Target, a nucleotidyltransferase domain-containing protein from Bacteroidota: MRDLILDKKHIDALCQEHKVENLYLFGSVLSENYNDSSDIDILVKFSPMDLYDYFDNYLSLKDALSQYFGKEVDLVEVQALKNPILIQSINTNKYQIYGRKNPEILV

Starting antibody Fv, numbered sequentially along each chain: VH: QITLKESGPTLVKPTQTLTLTCTFSGFSLDTVAVGISWIRQPPGKALEWLASIDMFDEKYYNPSLKSRLTVTKDTSKNQVVLTMTNMDPVDTATYYCARARMKTFYYWGQGTLVTVSS VL: DIQMTQSPSSLSTSVGDRVTITCRASQDITDKLAWYQQKPGKAPKLLIHDASTLHSGVASRFSGSGSGTDFTFTISSLQPEDVATYFCQQAIPYSLTFGQGTKLEIK

Structure prediction before any mutation:
């Protein structure tokens, strides 16, 4: 099993710069089967912002996280989650890396 | 090589406060996305989870024991400390610290037997 | 407060036999279940996580299955060194509970 190394100060700075309220890892990165070819699944909740700035902020964060992890990042927004089965799966298989503790994703 | 070891008193009197230290090596709780948990096992009985702490200093407690438990960490010393107040003979158990990823315990200390007796 | 109920509480069988132990959760836990082996005087050892995933270095005669509330642990051909107590554990966030255990002996 490969340990996931996180630089807490760097994650905090990235999240503050990109108006992140909460950031979570989920999916295969948390499993014993994670390998060098796997993408990293990340769930994000943003603080409120101007809709026009939203897309550029999302892409900037996605790019910064990809550079940080050295891997492709699948960045999923909490607001985009509609499937209740997927929401349940993520809520039982997520790891918070930034923000106040939130035990459940609000639908 | 990842190791964990429990240390502290093996005999406490009823009403006393138990303090146990988990000393670990082979990783840092500042940089690795894992948790350290305390789990006890009374002789011949099931395992009971007590408390957990992660790299972000988030703490989790067994609700039935929450008023008696405190977990803290000192990442510079690679230590996690459990404090349990108002000990009673029913709290006699082997106490383990364990490293968890996603609430599954991959690495365990050897355990320390704590006897609560007059 | 998710209760885990194991069956049977004890089992005595012969070397080479197939062993089946069940674990039932009081509510849906998806596949978030682990199985541990514990020999007398020793710490538990992880065998299986996420209901069916064999932990690295664990013998292939051990397997697990199930999802939701009903889970099965199997030893395909019992060996003398498998004499132990086996525990299930639900891994849903914020409330970790263990089954009461199944003591496995050889006749």
């Amino acid at each position: 099993m490969r340990d996931l190394i996180l630089d807490k100060k760097h994650i905090d700075a990235l999240c503050q710069e990109h108006k992140v309220e909460n950031l979570y890892l989920f999916g295969s990165v948390l499993s014993e089967n994670y390998n060098d070819s796997s993408d990293i699944d990340i769930l994000v909740k943003f603080s409120p912002m101007d809709l026009y700035d939203y897309f550029d902020n999302y892409l900037s964060l996605k790019d910064a996280l990809s550079q940080y992890f050295g891997k492709e990042v699948d960045l999923v927004e909490v607001q985009a989650l509609k499937n209740p089965i997927l929401i349940q799966s993520i809520n039982t298989n997520k790891y918070q890396i930034y923000g106040r503790k939130n035990p459940e994703i609000l639908v | 090589q990842i190791t964990l070891k429990e240390s502290g008193p093996t005999l406490v009197k009823p009403t006393q406060t138990l303090t146990l230290t988990c000393t670990f090596s082979g990783f840092s709780l500042d940089t690795v996305a894992v948790g350290i948990s305390w789990i006890r096992q009374p002789p011949g009985k099931a395992l009971e989870w007590l408390a957990s702490i992660d790299m972000f200093d988030e703490k989790y407690y067994n609700p039935s024991l929450k008023s008696r438990l405190t977990v803290t960490k000192d990442t510079s010393k690679n230590q996690v400390v459990l404090t349990m107040t108002n000990m009673d003979p029913v709290d006699t158990a082997t106490y383990y610290c364990a490293r968890a990823r996603m609430k599954t315990f991959y690495y365990w200390g050897q355990g320390t037997l704590v006897t609560v007796s007059s | 407060d998710i209760q885990m109920t194991q069956s049977p509480s004890s089992l005595s069988t012969s070397v080479g036999d197939r062993v089946t132990i069940t674990c039932r959760a009081s509510q849906d836990i998806t596949d978030k279940l682990a199985w541990y082996q514990q020999k007398p005087g020793k710490a538990p050892k992880l065998l299986i996580h996420d209901a069916s995933t064999l932990h690295s270095g664990v013998a292939s005669r051990f397997s697990g299955s199930g999802s939701g509330t009903d889970f099965t642990f199997t030893i395909s051909s019992l060996q003398p060194e498998d004499v132990a107590t086996y525990f299930c554990q639900q891994a849903i966030p914020y409330s970790l509970t263990f089954g009461q255990g199944t003591k496995l002996e050889i006749k």

Nothing was measured in a laboratory; every structure and outcome here was a computed prediction.

Predicted affinity after light-chain H55→R and Y94→D stood below that of the starting design. In CDR-L2, H55 had hydrogen-bonded to target E32, while Y94 in CDR-L3 had rested against target P103. The variant could not be placed reliably on the target, so neither swap could be singled out, and the start remained the current lead.

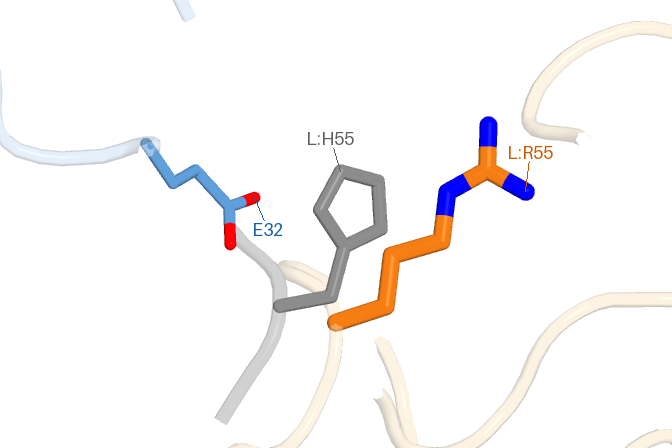
Light-chain H55→R beside target E32, with the old side chain gray, the new one orange and the target blue. Here and below, any dashes link polar atoms that lie close in one sampled model; only those that persist from model to model count as bonds in the text.

After heavy-chain G35→S and F56→V, the binder showed a large predicted gain in affinity over the current lead. In CDR-H2, F56 had lain against target L6, K8, Y95 and I97, whereas the smaller valine sat along the target strand at Q96, I97 and Y98. In CDR-H1, S35 grazed target Y95, where glycine had made no lasting contact.

Backbone hydrogen bonds also changed: heavy-chain D30 and V34 gained them with target K8 and Y95, respectively, and heavy-chain A33 lost its bond to target L4. Removing the ring may have let both loops settle differently, though the serine could have contributed. Both swaps were carried forward.

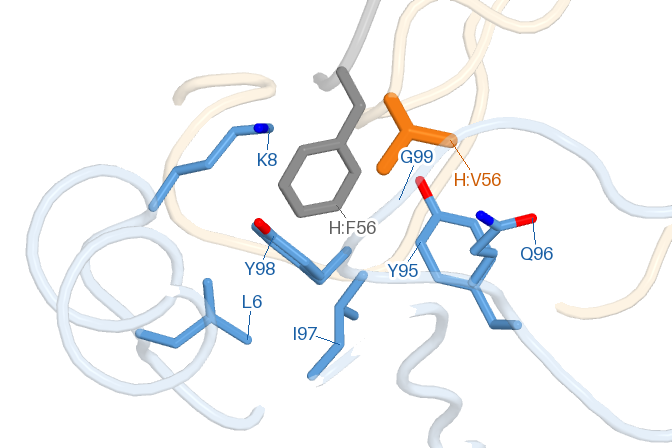
Heavy-chain F56→V among target L6, K8 and Y95 through G99.

When light-chain H49→E was introduced, the modelled complex was weaker. This framework histidine had hydrogen-bonded to target E32, and the swap put two negative charges close together. Repulsion was the likely cause, and the backbone hydrogen bond from light-chain S56 to that same target glutamate also disappeared.

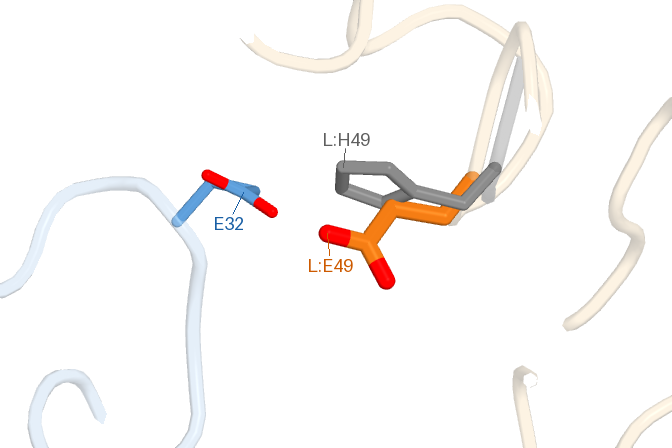
Light-chain H49→E next to target E32.

The variant with heavy-chain T31→G and V34→I registered a large loss in computed affinity. These CDR-H1 residues had bonded through their backbones to target L6 and Y95, respectively, and no dependable binding arrangement emerged after the swaps. Glycine may have loosened the loop, or isoleucine crowded it.

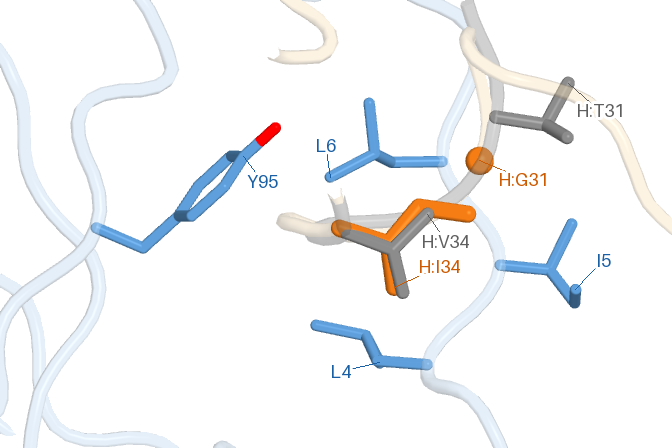
Heavy-chain T31→G and V34→I, laid onto the earlier design's pose, near target L4, I5, L6 and Y95.

Expected affinity after heavy-chain T31→A and Y106→I fell far below that of the current lead. T31 had paired with the backbone of target L6, and Y106 in CDR-H3 had leaned on target M1. Alanine can make the same backbone bond, but the variant's placement was too uncertain to show what survived or which swap mattered.

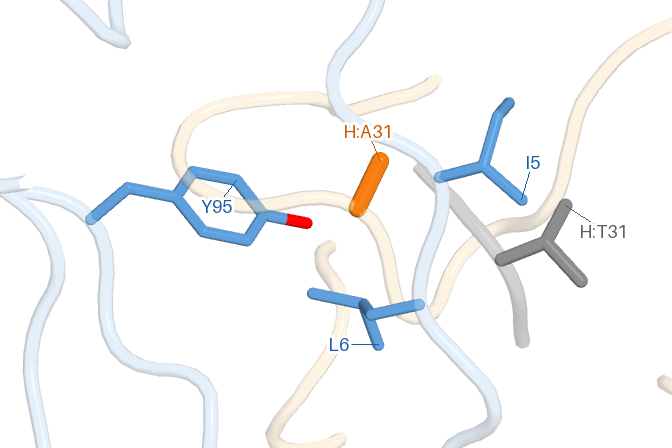
Heavy-chain T31→A, overlaid on the earlier design's pose, with target I5, L6 and Y95.

With heavy-chain V56→F and light-chain H49→Y, the binder lost much of its predicted affinity relative to the current lead. The tyrosine preserved the hydrogen bond to target E32. The phenylalanine returned to target K8 and Y95, leaving Q96 and Y98, while CDR-H1 regained its bond to target L4 and lost those to K8 and Y95. That reversal cast suspicion on the ring without clearing the tyrosine.

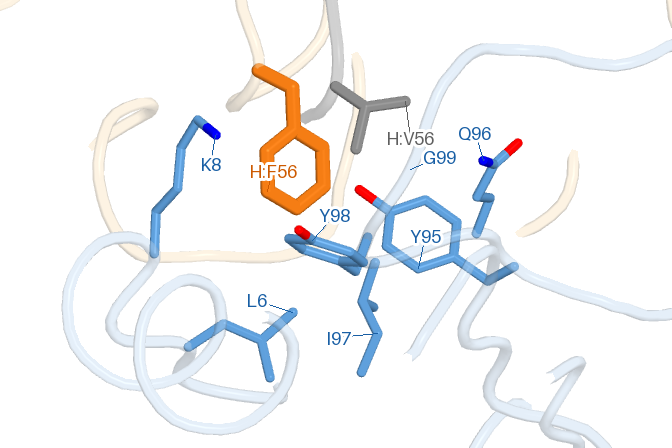
Heavy-chain V56→F with target L6, K8 and Y95 through G99.

When heavy-chain M55→L and E58→D were introduced in CDR-H2, the complex was predicted to be about as tight as before. Leucine kept methionine's contacts with target K8, Y95 and I97 but not L6, and aspartate stayed against target K101. Heavy-chain K59 gained a backbone hydrogen bond to target K101, while heavy-chain D30 lost its bond to target K8. The effects may have cancelled, and neither swap was kept.

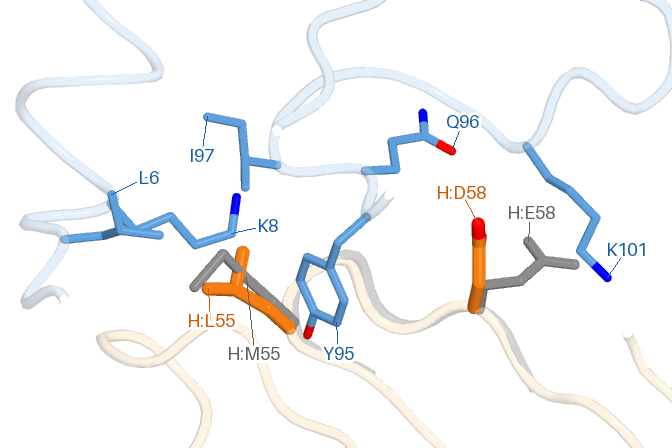
Heavy-chain M55→L and E58→D near target L6, K8, Y95, I97 and K101.

The variant carrying heavy-chain V32→L and A33→G showed a steep loss in predicted affinity. In CDR-H1, V32 had touched target D3, and A33 target Y95. No reliable complex was obtained, so a poor fit of the longer leucine and added flexibility from glycine remained only possibilities.

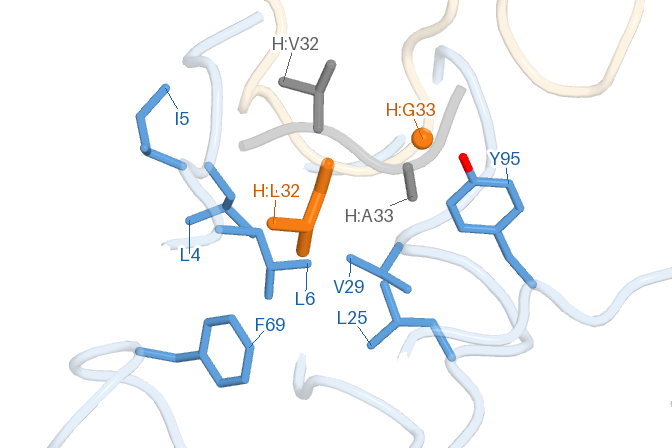
Heavy-chain V32→L and A33→G amid target L4, L6, L25 and Y95.

Computed affinity after light-chain H55→R alone stood below that of the current lead. Arginine still touched target E32, but it lost histidine's hydrogen bond and formed no salt bridge. Hydrogen-bond geometry seemed to matter more here than an opposite charge.

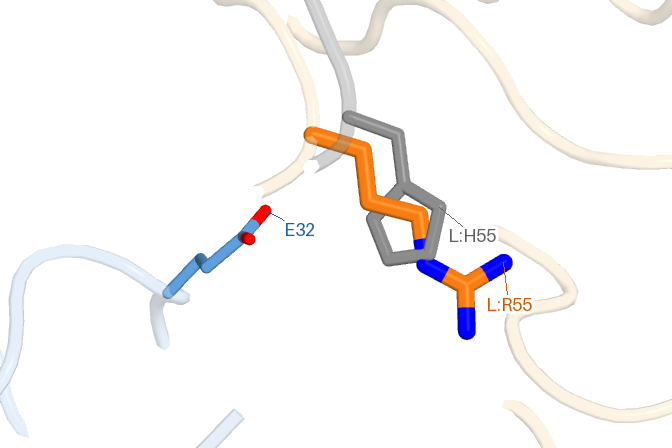
Light-chain H55→R alongside target E32.

After heavy-chain V56→F and light-chain H55→R together, the binder showed a large loss in expected affinity. Valine had lined target Q96 through Y98, and histidine had bonded to target E32; their replacements could not be positioned with confidence. Because the arginine alone had cost less, the extra penalty probably came from the bulky phenylalanine.

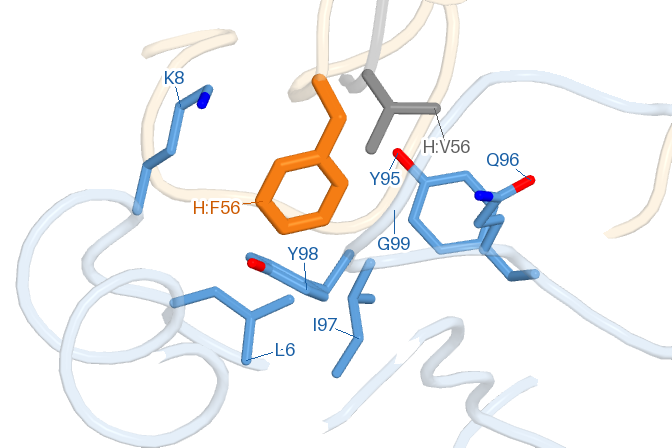
Heavy-chain V56→F beside target Y95 through G99, with L6 and K8.

When heavy-chain T31→V and A33→V were introduced, the modelled complex was far weaker. T31 had bonded to the backbone of target L6, and A33 had fitted against target Y95. Extra branching may have crowded the latter site, or threonine's hydroxyl may have helped shape the loop, but there was no trustworthy structure to decide.

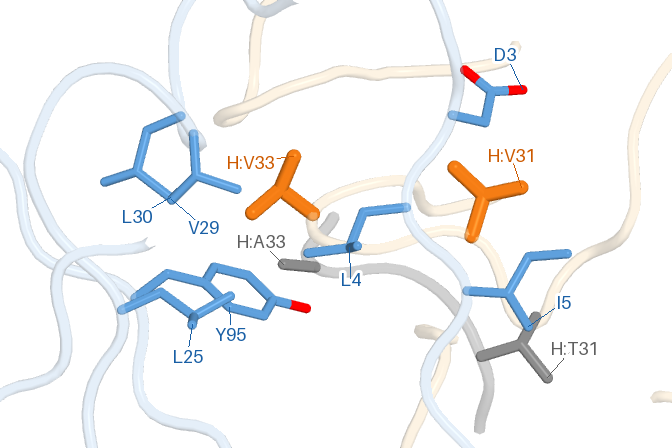
Heavy-chain T31→V and A33→V near target D3, L4, I5 and Y95.

The variant with heavy-chain V32→I and R99→Y returned a large predicted loss in affinity. In CDR-H3, R99 had formed a salt bridge with target D3, which the neutral tyrosine only brushed. Isoleucine left valine's place at target D3 for L4, L6 and L25, and heavy-chain D30 replaced T31 as the backbone partner of target L6. Either the lost charge or this slip in CDR-H1 could have been responsible.

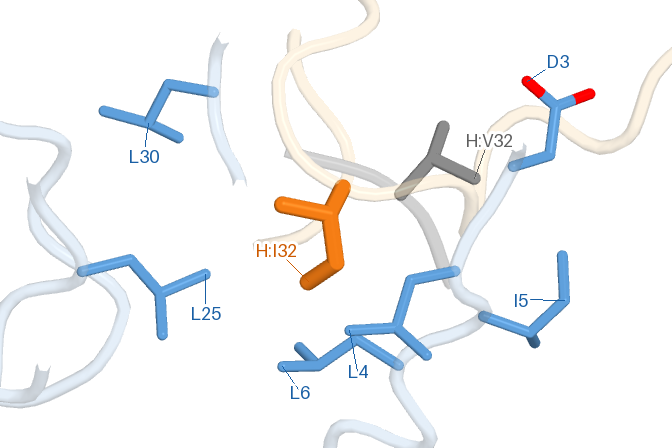
Heavy-chain V32→I among target D3, L4, L6 and L25.

Predicted affinity after heavy-chain E58→D alone rose above that of the current lead, and the swap was carried forward. Both acids lay against target K101, so the contacts did not explain the gain. The result did suggest that heavy-chain M55→L had offset this benefit when the two were paired.

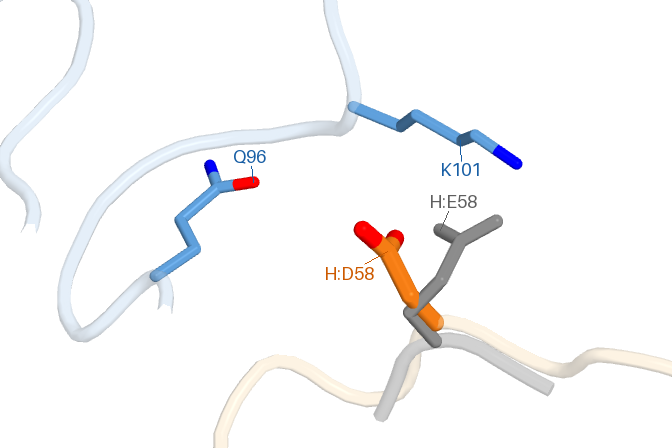
Heavy-chain E58→D with target Q96 and K101.

After heavy-chain R99→L and R101→L, the binder showed a large drop in computed affinity. Both CDR-H3 arginines had formed salt bridges with target D3, and R101 had also touched target M1 and bonded to the backbone of target R2 and L30. The variant found no convincing placement, plausibly because neither leucine could pair with the acid.

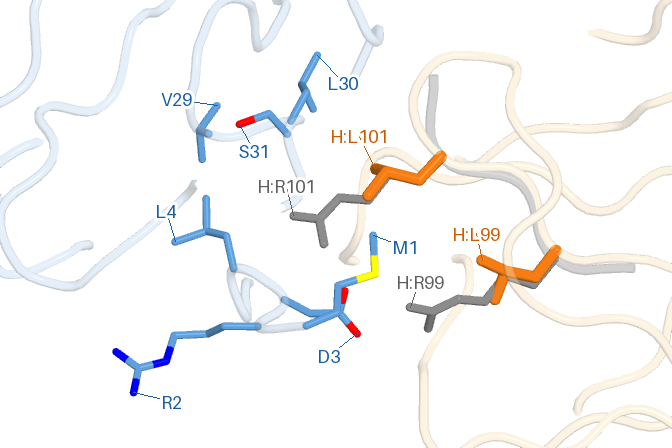
Heavy-chain R99→L and R101→L, laid onto the earlier design's pose, near target M1, R2, D3 and L30.

When heavy-chain R99→H and R101→K were introduced, the predicted complex was much weaker. Histidine made no stable contact, and lysine only skimmed target D3, V29 and L30. The binder shifted, with heavy-chain D30 again taking over the pairing with target L6. Lysine's positive charge was apparently not enough to replace the arginines' salt bridges.

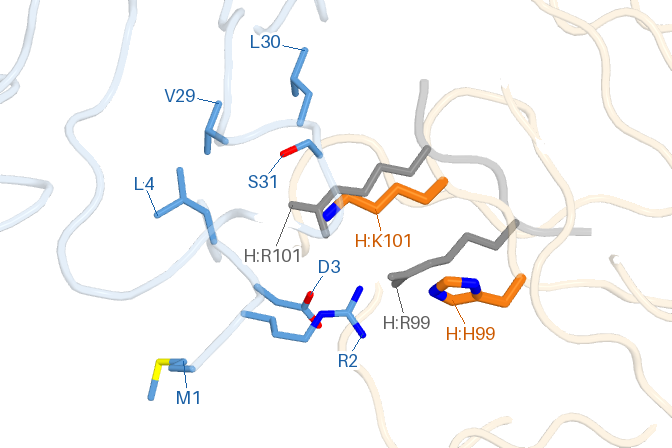
Heavy-chain R99→H and R101→K around target M1, D3, V29 and L30.

The variant bearing heavy-chain D30→S and D58→E showed a large loss in modelled affinity. D30 had held target K8 through a backbone hydrogen bond, whereas serine only lightly met target L6 and K8. Glutamate gained a bond to the backbone of target K101, yet it undid a favorable swap, so both changes may have contributed.

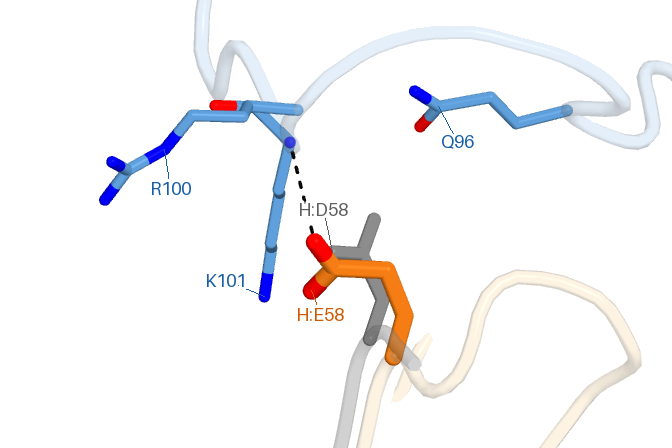
Heavy-chain D58→E beside target Q96, R100 and K101.

Expected affinity after heavy-chain Y60→E and R101→L stood above that of the current lead. Leucine gave up arginine's polar bonds and nestled against target M1, L30 and S31, a partly hydrophobic patch. In CDR-H2, Y60 had scarcely reached target K101, and glutamate had no consistent partner. Heavy-chain D58 gained a salt bridge with target K101, and heavy-chain Y106 reached target E32.

Both swaps were kept, though their shares of the gain were unresolved. Heavy-chain R99 still paired with target D3, suggesting that its removal had been the main problem in the double-leucine variant.

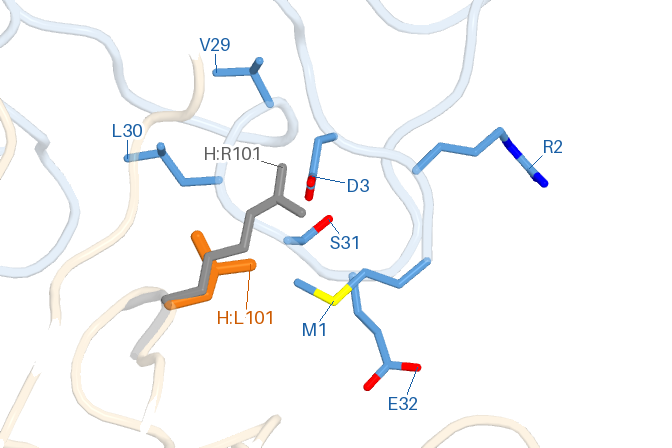
Heavy-chain R101→L among target M1, D3, L30, S31 and E32.

After heavy-chain M55→F, the binder showed a large predicted loss in affinity relative to the current lead. Phenylalanine still met target L6, Y95 and I97, but lost the contact with target K8 and the backbone hydrogen bond to target Y95. The binder moved and the CDR-H1 pairing slipped, probably because a rigid ring could not fit where flexible methionine had. The swap was dropped.

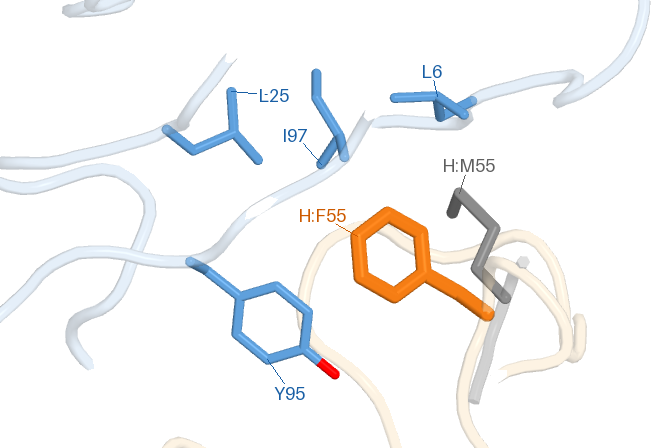
Heavy-chain M55→F, with the old binder laid onto the new pose, near target L6, L25, Y95 and I97.

The best design, far above the start in predicted affinity, carried heavy-chain G35→S, F56→V, E58→D, Y60→E and R101→L: VH: QITLKESGPTLVKPTQTLTLTCTFSGFSLDTVAVSISWIRQPPGKALEWLASIDMVDDKEYNPSLKSRLTVTKDTSKNQVVLTMTNMDPVDTATYYCARALMKTFYYWGQGTLVTVSS VL: DIQMTQSPSSLSTSVGDRVTITCRASQDITDKLAWYQQKPGKAPKLLIHDASTLHSGVASRFSGSGSGTDFTFTISSLQPEDVATYFCQQAIPYSLTFGQGTKLEIK

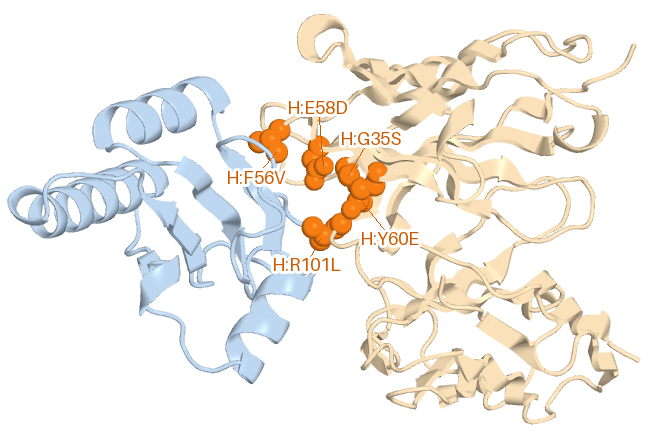
The whole final complex, with the target pale blue, the binder pale orange and side chains that differ from the start as orange spheres.

Overall, the predictions favored a CDR-H1 whose backbone bonded to target K8, L6 and Y95 through heavy-chain D30, T31 and V34. Along the target strand from Y95 to Y98, they preferred flexible methionine at heavy-chain 55 and compact valine at 56, with a short acid at 58 facing target K101. In CDR-H3, they favored arginine at 99 opposite target D3 and accepted leucine at 101 when that arginine and heavy-chain E60 were present. Heavy-chain M102, Y106 and Y107 added packing around target K94 and M1. Target E32 was best served by hydrogen bonds from light-chain H49, H55 and the S56 backbone.

The predictions argued against phenylalanine at heavy-chain 55 or 56, an acid at light-chain 49 and arginine at light-chain 55. They also discouraged replacing heavy-chain R99 or altering heavy-chain 30 through 34: every such variant fell far behind, although each carried a second swap.